# A minibinder against a YCII-related domain-containing protein

The target was a YCII-related domain-containing protein.

Target sequence: MKYVILIHSNPQPWGHPTGDYLAEYQDLTQEQRDAIDSDFEKLLGQMQERGELLGGEALGDPTSSKLYNWSSGEATSNDGPYAESNEHLAGFFTIDVESQDRAEEVAAGFAGPGETVELRPIMG

Starting binder sequence: MRKLSKETIEELKELIKEAKDLHDGAKVYYKVYKKNFPDYSKKFSYSFDELWAVLQVKKIRRELAQ

Folding the sequences together gives this model.
Amino acid sequence: MKYVILIHSNPQPWGHPTGDYLAEYQDLTQEQRDAIDSDFEKLLGQMQERGELLGGEALGDPTSSKLYNWSSGEATSNDGPYAESNEHLAGFFTIDVESQDRAEEVAAGFAGPGETVELRPIMG
Amino acid sequence: MRKLSKETIEELKELIKEAKDLHDGAKVYYKVYKKNFPDYSKKFSYSFDELWAVLQVKKIRRELAQ
Repeated sequence: MKYVILIHSNPQPWGHPTGDYLAEYQDLTQEQRDAIDSDFEKLLGQMQERGELLGGEALGDPTSSKLYNWSSGEATSNDGPYAESNEHLAGFFTIDVESQDRAEEVAAGFAGPGETVELRPIMG
Repeated sequence: MRKLSKETIEELKELIKEAKDLHDGAKVYYKVYKKNFPDYSKKFSYSFDELWAVLQVKKIRRELAQ
């Protein structure tokens, strides 16, 4: 069963694949950050052994994006970001898991401080 | 992931101490990892390999921060 995990956040400055640029993560103690990182490392190792992580990418600064809209028979472009929000799509992962319960468990494990993790089924 | 030797981890400490940030540290870690396991062919990306490398670099930085 295939899903996409969508990571929404607002890292400052925009960068890096972990929560290290998020105030909510930075405000934790070193012991709390280490525990979060340790739990995530265990999840990643488990997913590797089960063949559950198909791929993923970190996305660049949303202020660098372009938006294209169809209007009156043609595409027009505007500068991003897409949404008027404090959080933007920062990255995604594609997963293949045995069940919805496993997908939910994995997605919950991706959720760190300052992040909103969206789990979406892939049409198939 | 296969584990790097303690000797290789000590070598990595000096290299990662000079890295500007976690991303550059992860590149260094991955470069050393591929030298030790040359049959490893994955590209460096925001995938398992990059996340794994960043987590190892954070552990190394903690050991250095003393």

All structures and outcomes described here are computed predictions, and none was checked by experiment.

## Helix 3 and a neighbouring loop

With the starting design as the first template, F48Y lowered predicted affinity for the target. In binder helix 3, F48 had rested against target L44 and Q48, and tyrosine kept both partners. Elsewhere, binder V54 moved from target P17 to H16, and binder L22 gained a backbone hydrogen bond to target Y21. The added hydroxyl may have suited this partly nonpolar site poorly.

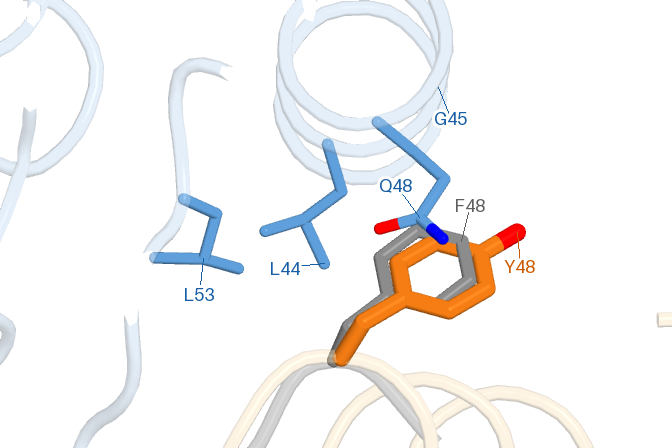
F48Y beside target L44, G45, Q48 and L53, with the old side chain gray, the new one orange and target residues blue. Only one of the repeated predictions is pictured each time, with dashes for its possible hydrogen bonds; a bond that most other predictions lack is treated as absent in the text.

Relative to the template, K58N made the design a poorer predicted binder. From helix 3, K58 had formed salt bridges with target D20 and D37 and a hydrogen bond to target Y25. The mutant could not be placed reliably on the target. A short, neutral amide probably could not replace a positive charge reaching between two carboxylates.

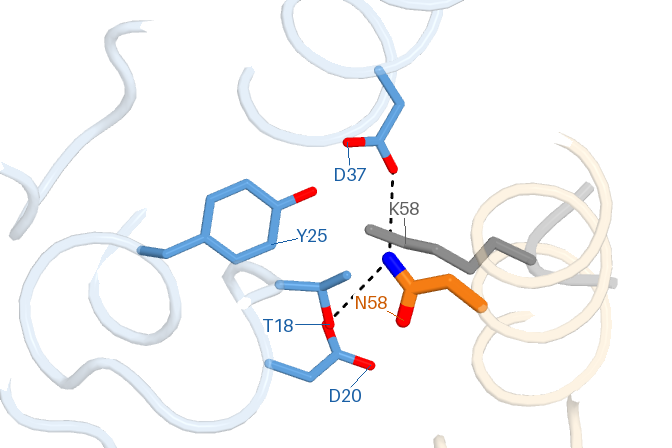
K58N with target T18, D20, Y25 and D37.

The D21L mutant was modelled to bind more weakly than the template. Binder D21 lay in a loop and had only grazed target Y21, yet with leucine there, no dependable binding arrangement emerged. So marginal a contact did not explain the loss.

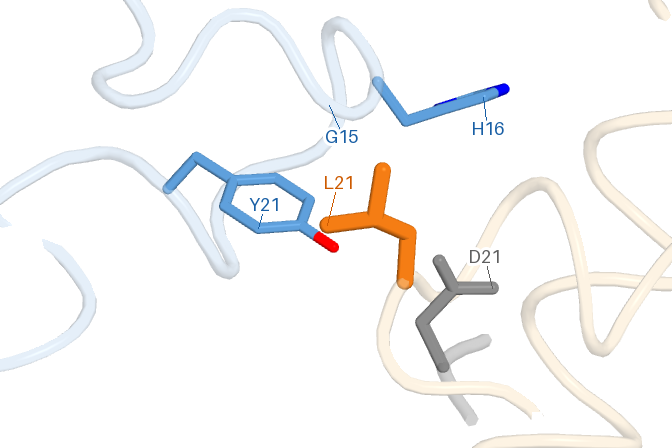
D21L near target G15, H16 and Y21.

Against this target, the K59R mutant was a worse predicted binder than the template. K59, on binder helix 3, had made a salt bridge with target E41. Arginine preserved the charge, but the mutant's position on the target became uncertain, suggesting that the size or shape of the charged group also mattered.

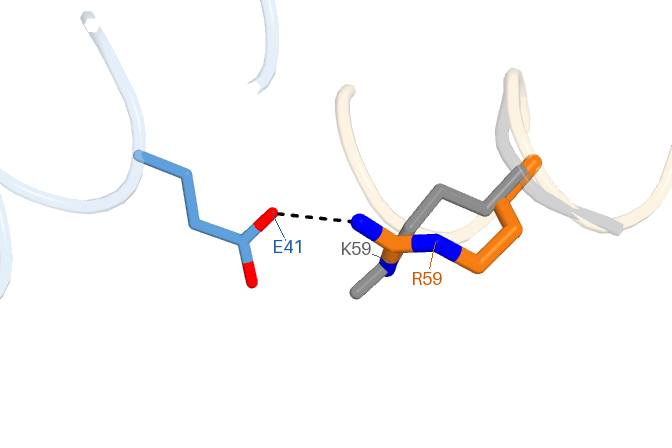
K59R beside target E41.

When Q56K was applied to the template, predicted binding went down. Binder Q56, also on helix 3, had hydrogen-bonded to the same target E41. Lysine could in principle pair with that carboxylate, but no convincing complex was obtained. Another positive charge close to binder K59 may have been less suitable than a neutral amide.

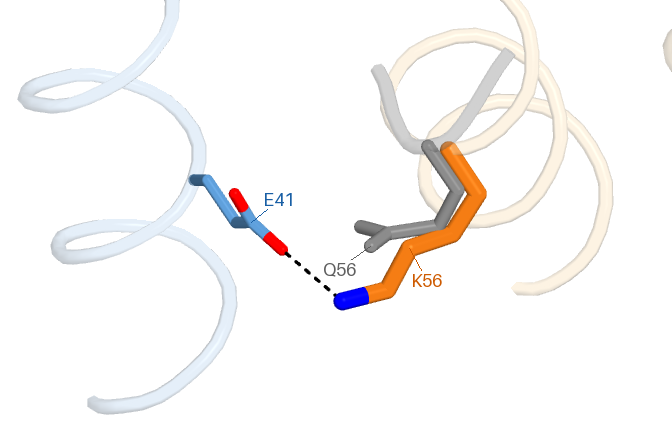
Q56K beside target E41.

## The target's H16 loop and acidic helices

With the template as the baseline, E50I raised predicted affinity. E50, on binder helix 3, had made no lasting contact with the target, whereas isoleucine lay against target H16. A branched hydrocarbon probably covered the histidine ring better than a carboxylate that prefers to stay in water. E50I was carried forward into the template.

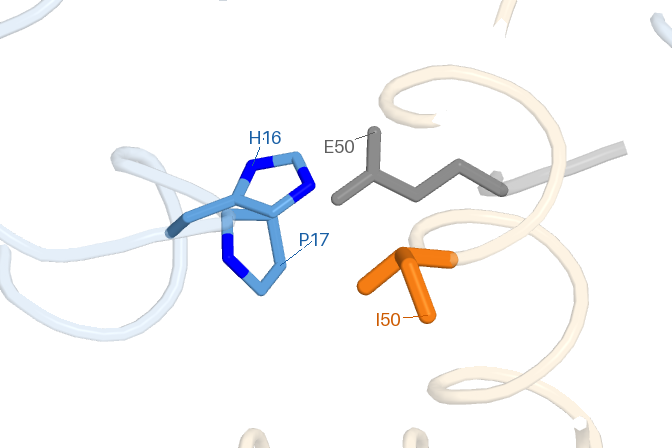
E50I with target H16 and P17.

Relative to this new template, R62K gave a poorer predicted binder. Lysine retained the salt bridge from binder helix 3 to target D34, although binder H23 lost its contact with target H16. Arginine's broad guanidinium group may have engaged the carboxylate more effectively, but the contacts did not establish this.

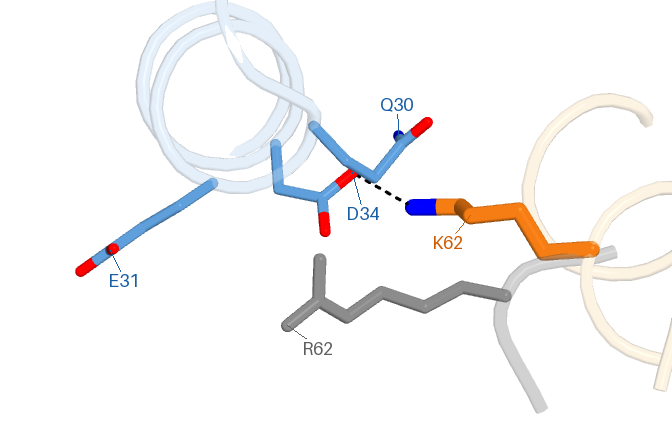
R62K with target Q30, E31 and D34.

The L22F mutant was computed to bind more weakly than the template. L22, on binder helix 2, had only brushed target D20 in this template, and phenylalanine pressed against it more fully. An aromatic ring offers a carboxylate little in exchange for displaced water, which may be why closer contact brought no benefit.

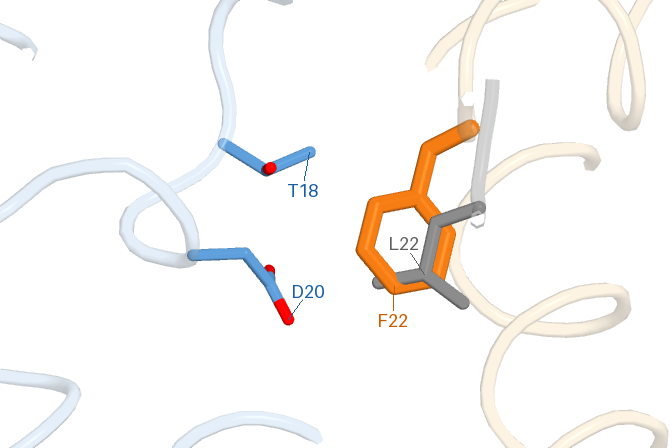
L22F with target T18 and D20.

## The target strand around G55

The F48I mutant was a better predicted binder of the target than the template. In the template, F48 of binder helix 3 had touched target L44 and L53. Isoleucine kept L53 and settled against target G55 and G56. Binder S47 gained a hydrogen bond to the backbone of target A58, and binder L55 exchanged target D37 for F40. Glycines leave a strand's backbone exposed, and the smaller side chain probably fitted that surface more closely. F48I joined E50I in the template.

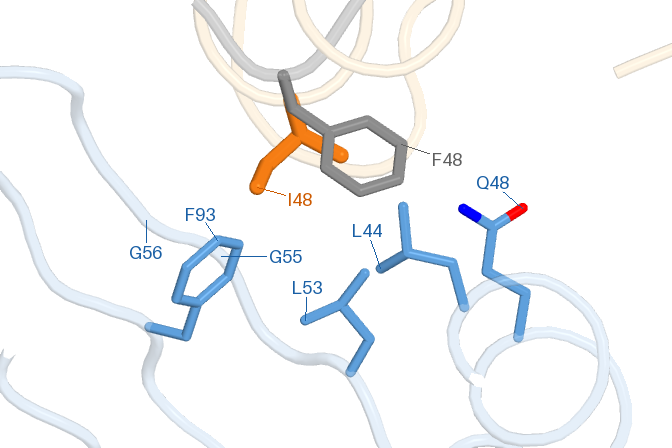
F48I among target L44, Q48, L53, G55, G56 and F93.

## The surface around target P17

When L22N was applied, predicted binding stayed about level. On binder helix 2, leucine's packing against target P17 and D20 gave way to a hydrogen bond from asparagine to D20, and binder F44 picked up target L54. The gains and losses seemed to offset each other, and the template kept L22.

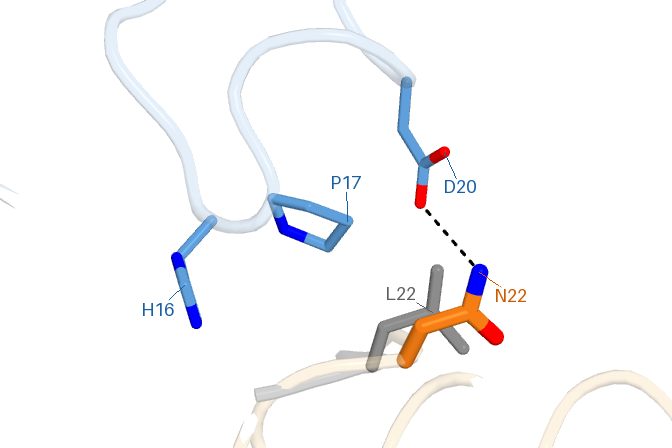
L22N with target H16, P17 and D20.

Taking the template as the baseline, V54A raised predicted affinity. Alanine on binder helix 3 still touched target P17, as valine had. Backbone hydrogen bonds appeared between binder H23 and target Y21 and between binder S47 and target H16. Binder F44 reached target L54, while binder L55 lost target F40. Trimming the side chain may have let the surrounding surfaces close together. V54A was added to the template.

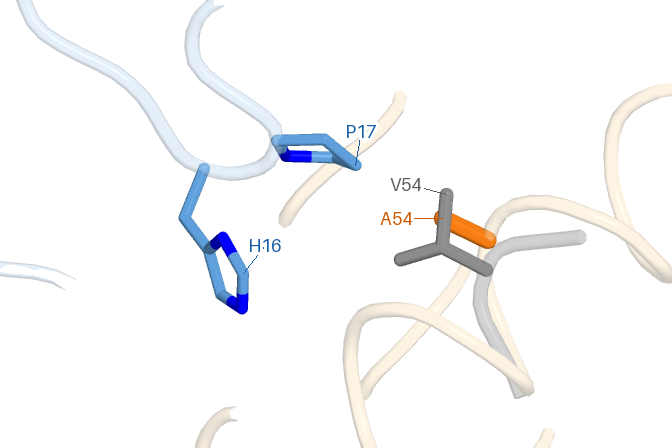
V54A with target H16 and P17.

Relative to the updated template, L51Y made the design a poorer predicted binder. From binder helix 3, L51 had fitted among target P17, F40, L44 and F93, a hydrophobic cluster. Tyrosine kept P17 and F40 and reached target H16, but lost L44 and F93. Either its bulk or its hydroxyl could have kept it from seating as leucine did.

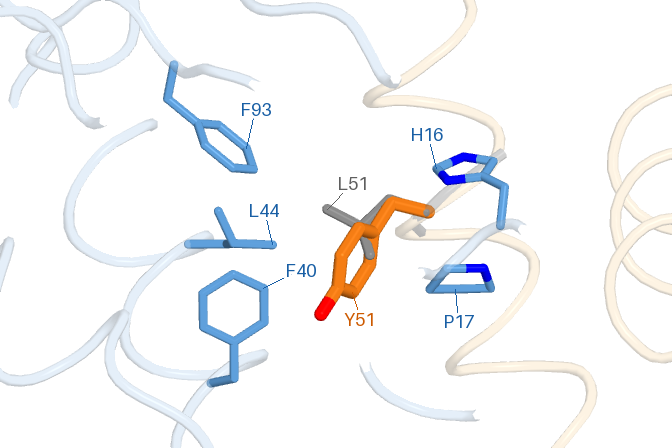
L51Y among target H16, P17, F40, L44 and F93.

The L51F mutant was also modelled to bind more weakly than the template. Phenylalanine retained target P17, F40 and L44 but lost F93. The binder shifted on the target, and its F44 left target L54. Since this ring had no hydroxyl, the likelier problem shared by both aromatic residues was their size and rigid, flat shape.

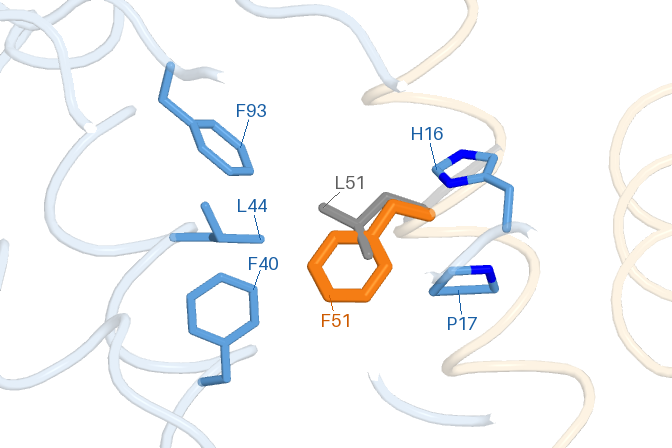
L51F among target H16, P17, F40, L44 and F93.

For this target, the I50F mutant was a worse predicted binder than the template. On binder helix 3, phenylalanine added target P17 to isoleucine's contact with H16. However, the backbone hydrogen bonds from binder H23 to target Y21 and from binder S47 to target H16 disappeared, as did the packing of binder K58 against target D20. The ring may have propped the surfaces apart.

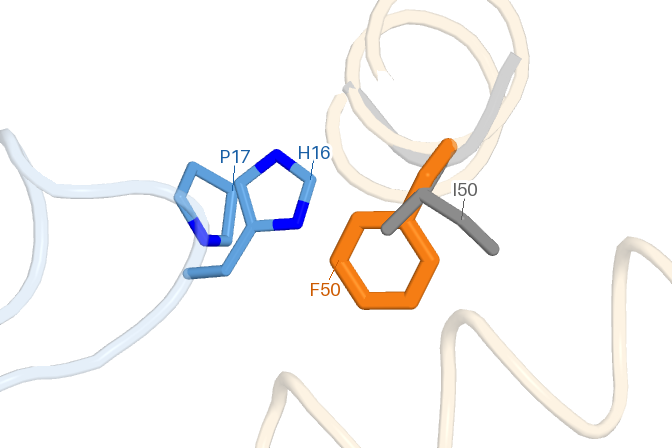
I50F with target H16 and P17.

## The two ends of binder helix 3

When R62G was applied, predicted binding fell sharply. Near the C-terminal end of binder helix 3, R62 had lain against target Q30 and formed a salt bridge with target D34. The mutant had no well-defined placement on the target. Glycine removed the side chain behind both contacts, and its flexibility may also have loosened the helix.

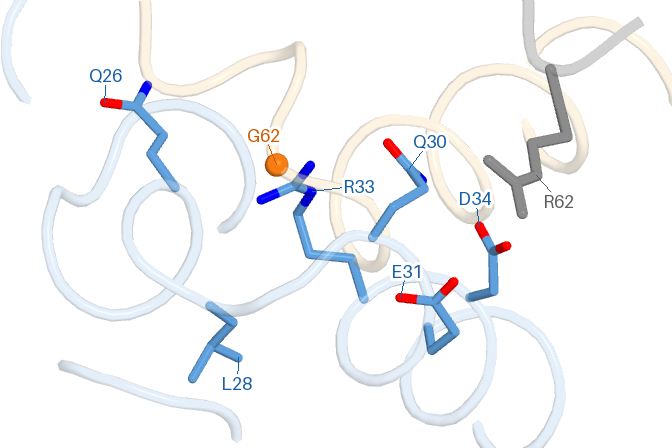
R62G laid onto the template's pose, with target residues including Q30, E31, R33 and D34.

With the template as the baseline, F44M lowered predicted affinity. In the binder loop before helix 3, F44 had spanned target Q48, L53, L54 and G55, of which methionine kept only Q48 and L53. Binder H23 and S47 lost their backbone hydrogen bonds to target Y21 and H16, and binder I50 left target H16. A broad ring probably covered this stretch better than a flexible chain.

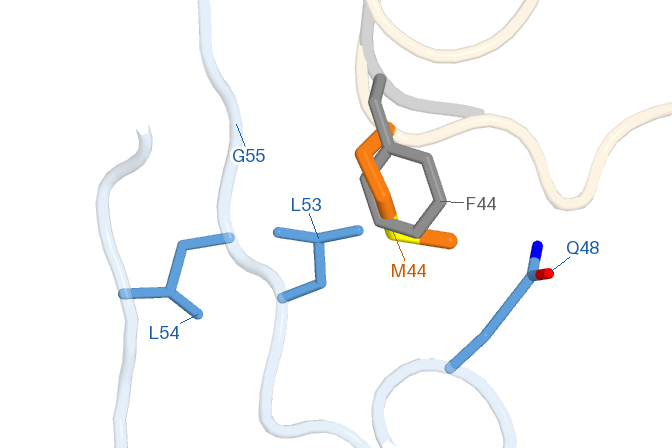
F44M with target Q48, L53, L54 and G55.

Relative to the template, the reversion I48F gave a far poorer predicted binder. Phenylalanine on binder helix 3 kept target L53 but turned from G55 and G56 back to L44 and Q48. Binder S45 and H23 lost their hydrogen bonds to target G56 and Y21, and binder F44 lost target L54. New contacts from binder S47 to target G56 and from binder W52 to target E41 did not compensate. This supported the inference that a compact side chain fitted the strand better.

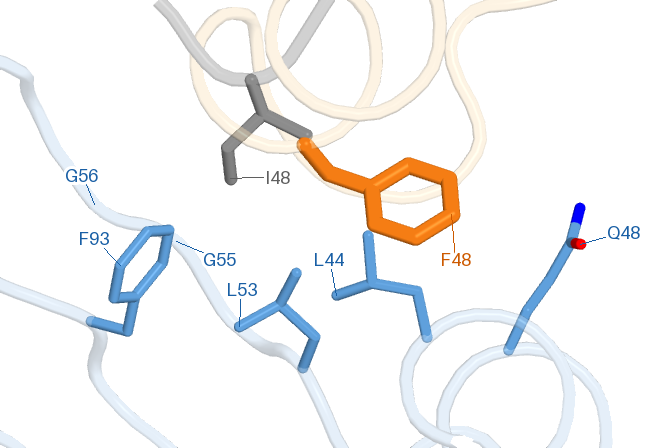
I48F among target L44, Q48, L53, G55, G56 and F93.

## Polar contacts with the target's strand and helices

The S45N mutant was computed to bind more weakly than the template. Asparagine in this binder loop kept serine's hydrogen bond to the backbone of target G56 and added one to target E57. Binder H23, however, lost target H16 and Y21, and binder F44 lost target L54. Accommodating the longer side chain may have cost more than the new bond returned.

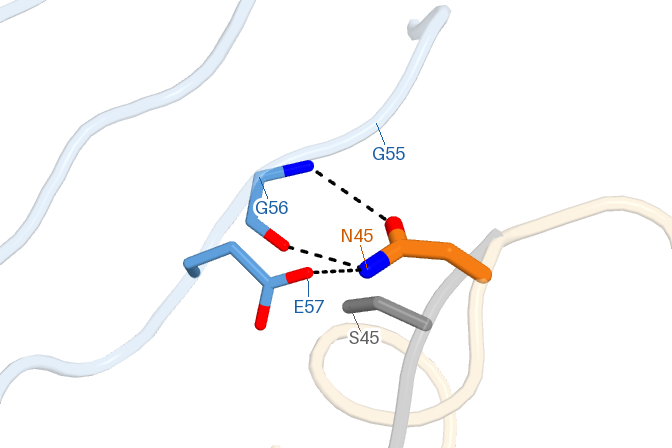
S45N with target G55, G56 and E57.

The K58I mutant was a far worse predicted binder of the target than the template. K58, on binder helix 3, had packed against and formed salt bridges with target D20 and D37 while hydrogen-bonding to target Y25. With isoleucine, no trustworthy complex emerged. As with asparagine, the likely cause was that the carboxylates were left without their positive partner.

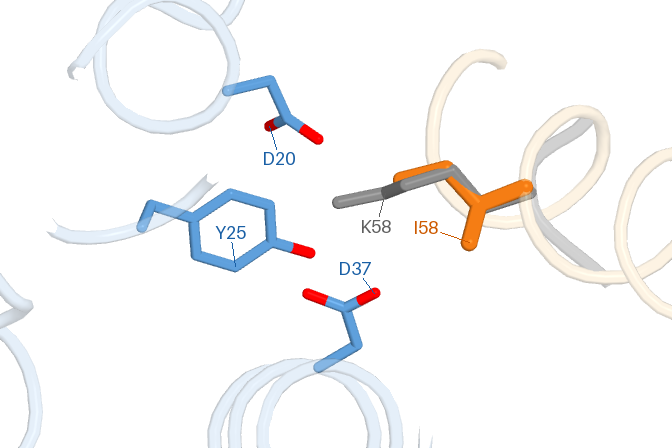
K58I laid onto the template's pose, with target D20, Y25 and D37.

## The interface as a whole

The best design combined E50I, F48I and V54A. It was predicted to bind far better than the starting design, and its interface was modelled with confidence.

Final binder sequence: MRKLSKETIEELKELIKEAKDLHDGAKVYYKVYKKNFPDYSKKFSYSIDILWAALQVKKIRRELAQ

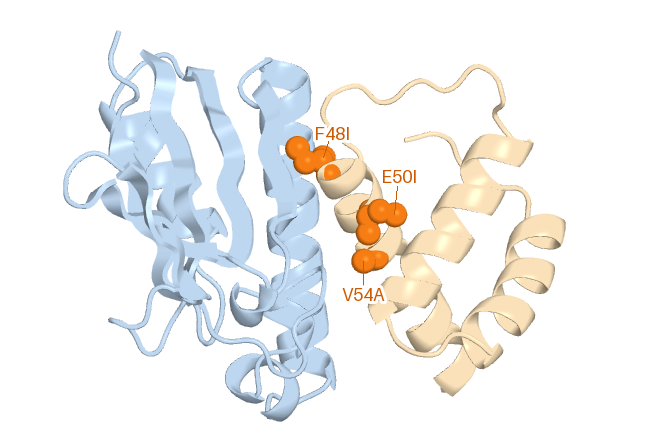
The final complex, with the target pale blue, the binder pale orange and the side chains that differ from the start as orange spheres.

The predictions favored an interface carried mainly by binder helix 3, with modestly sized aliphatic side chains at its centre. Binder I48 lay on target L53, G55 and G56, binder I50 on target H16, and binder A54 on target P17, while binder L51 sat among target P17, F40, L44 and F93. In the preceding binder loop, the aromatic F44 and the small, hydrogen-bonding S45 were preferred along the target strand.

Facing the target's acidic residues, the predictions favored keeping binder K58 between target D20 and D37, binder Q56 and K59 at target E41, and binder R62 at target D34. Binder position 22 accepted leucine or asparagine. They disfavored aromatic rings at binder positions 22, 48, 50 and 51, leucine at 21, lysine at 56, loss of the positive side chain at 58 or 62, and even exchanges between lysine and arginine at 59 and 62.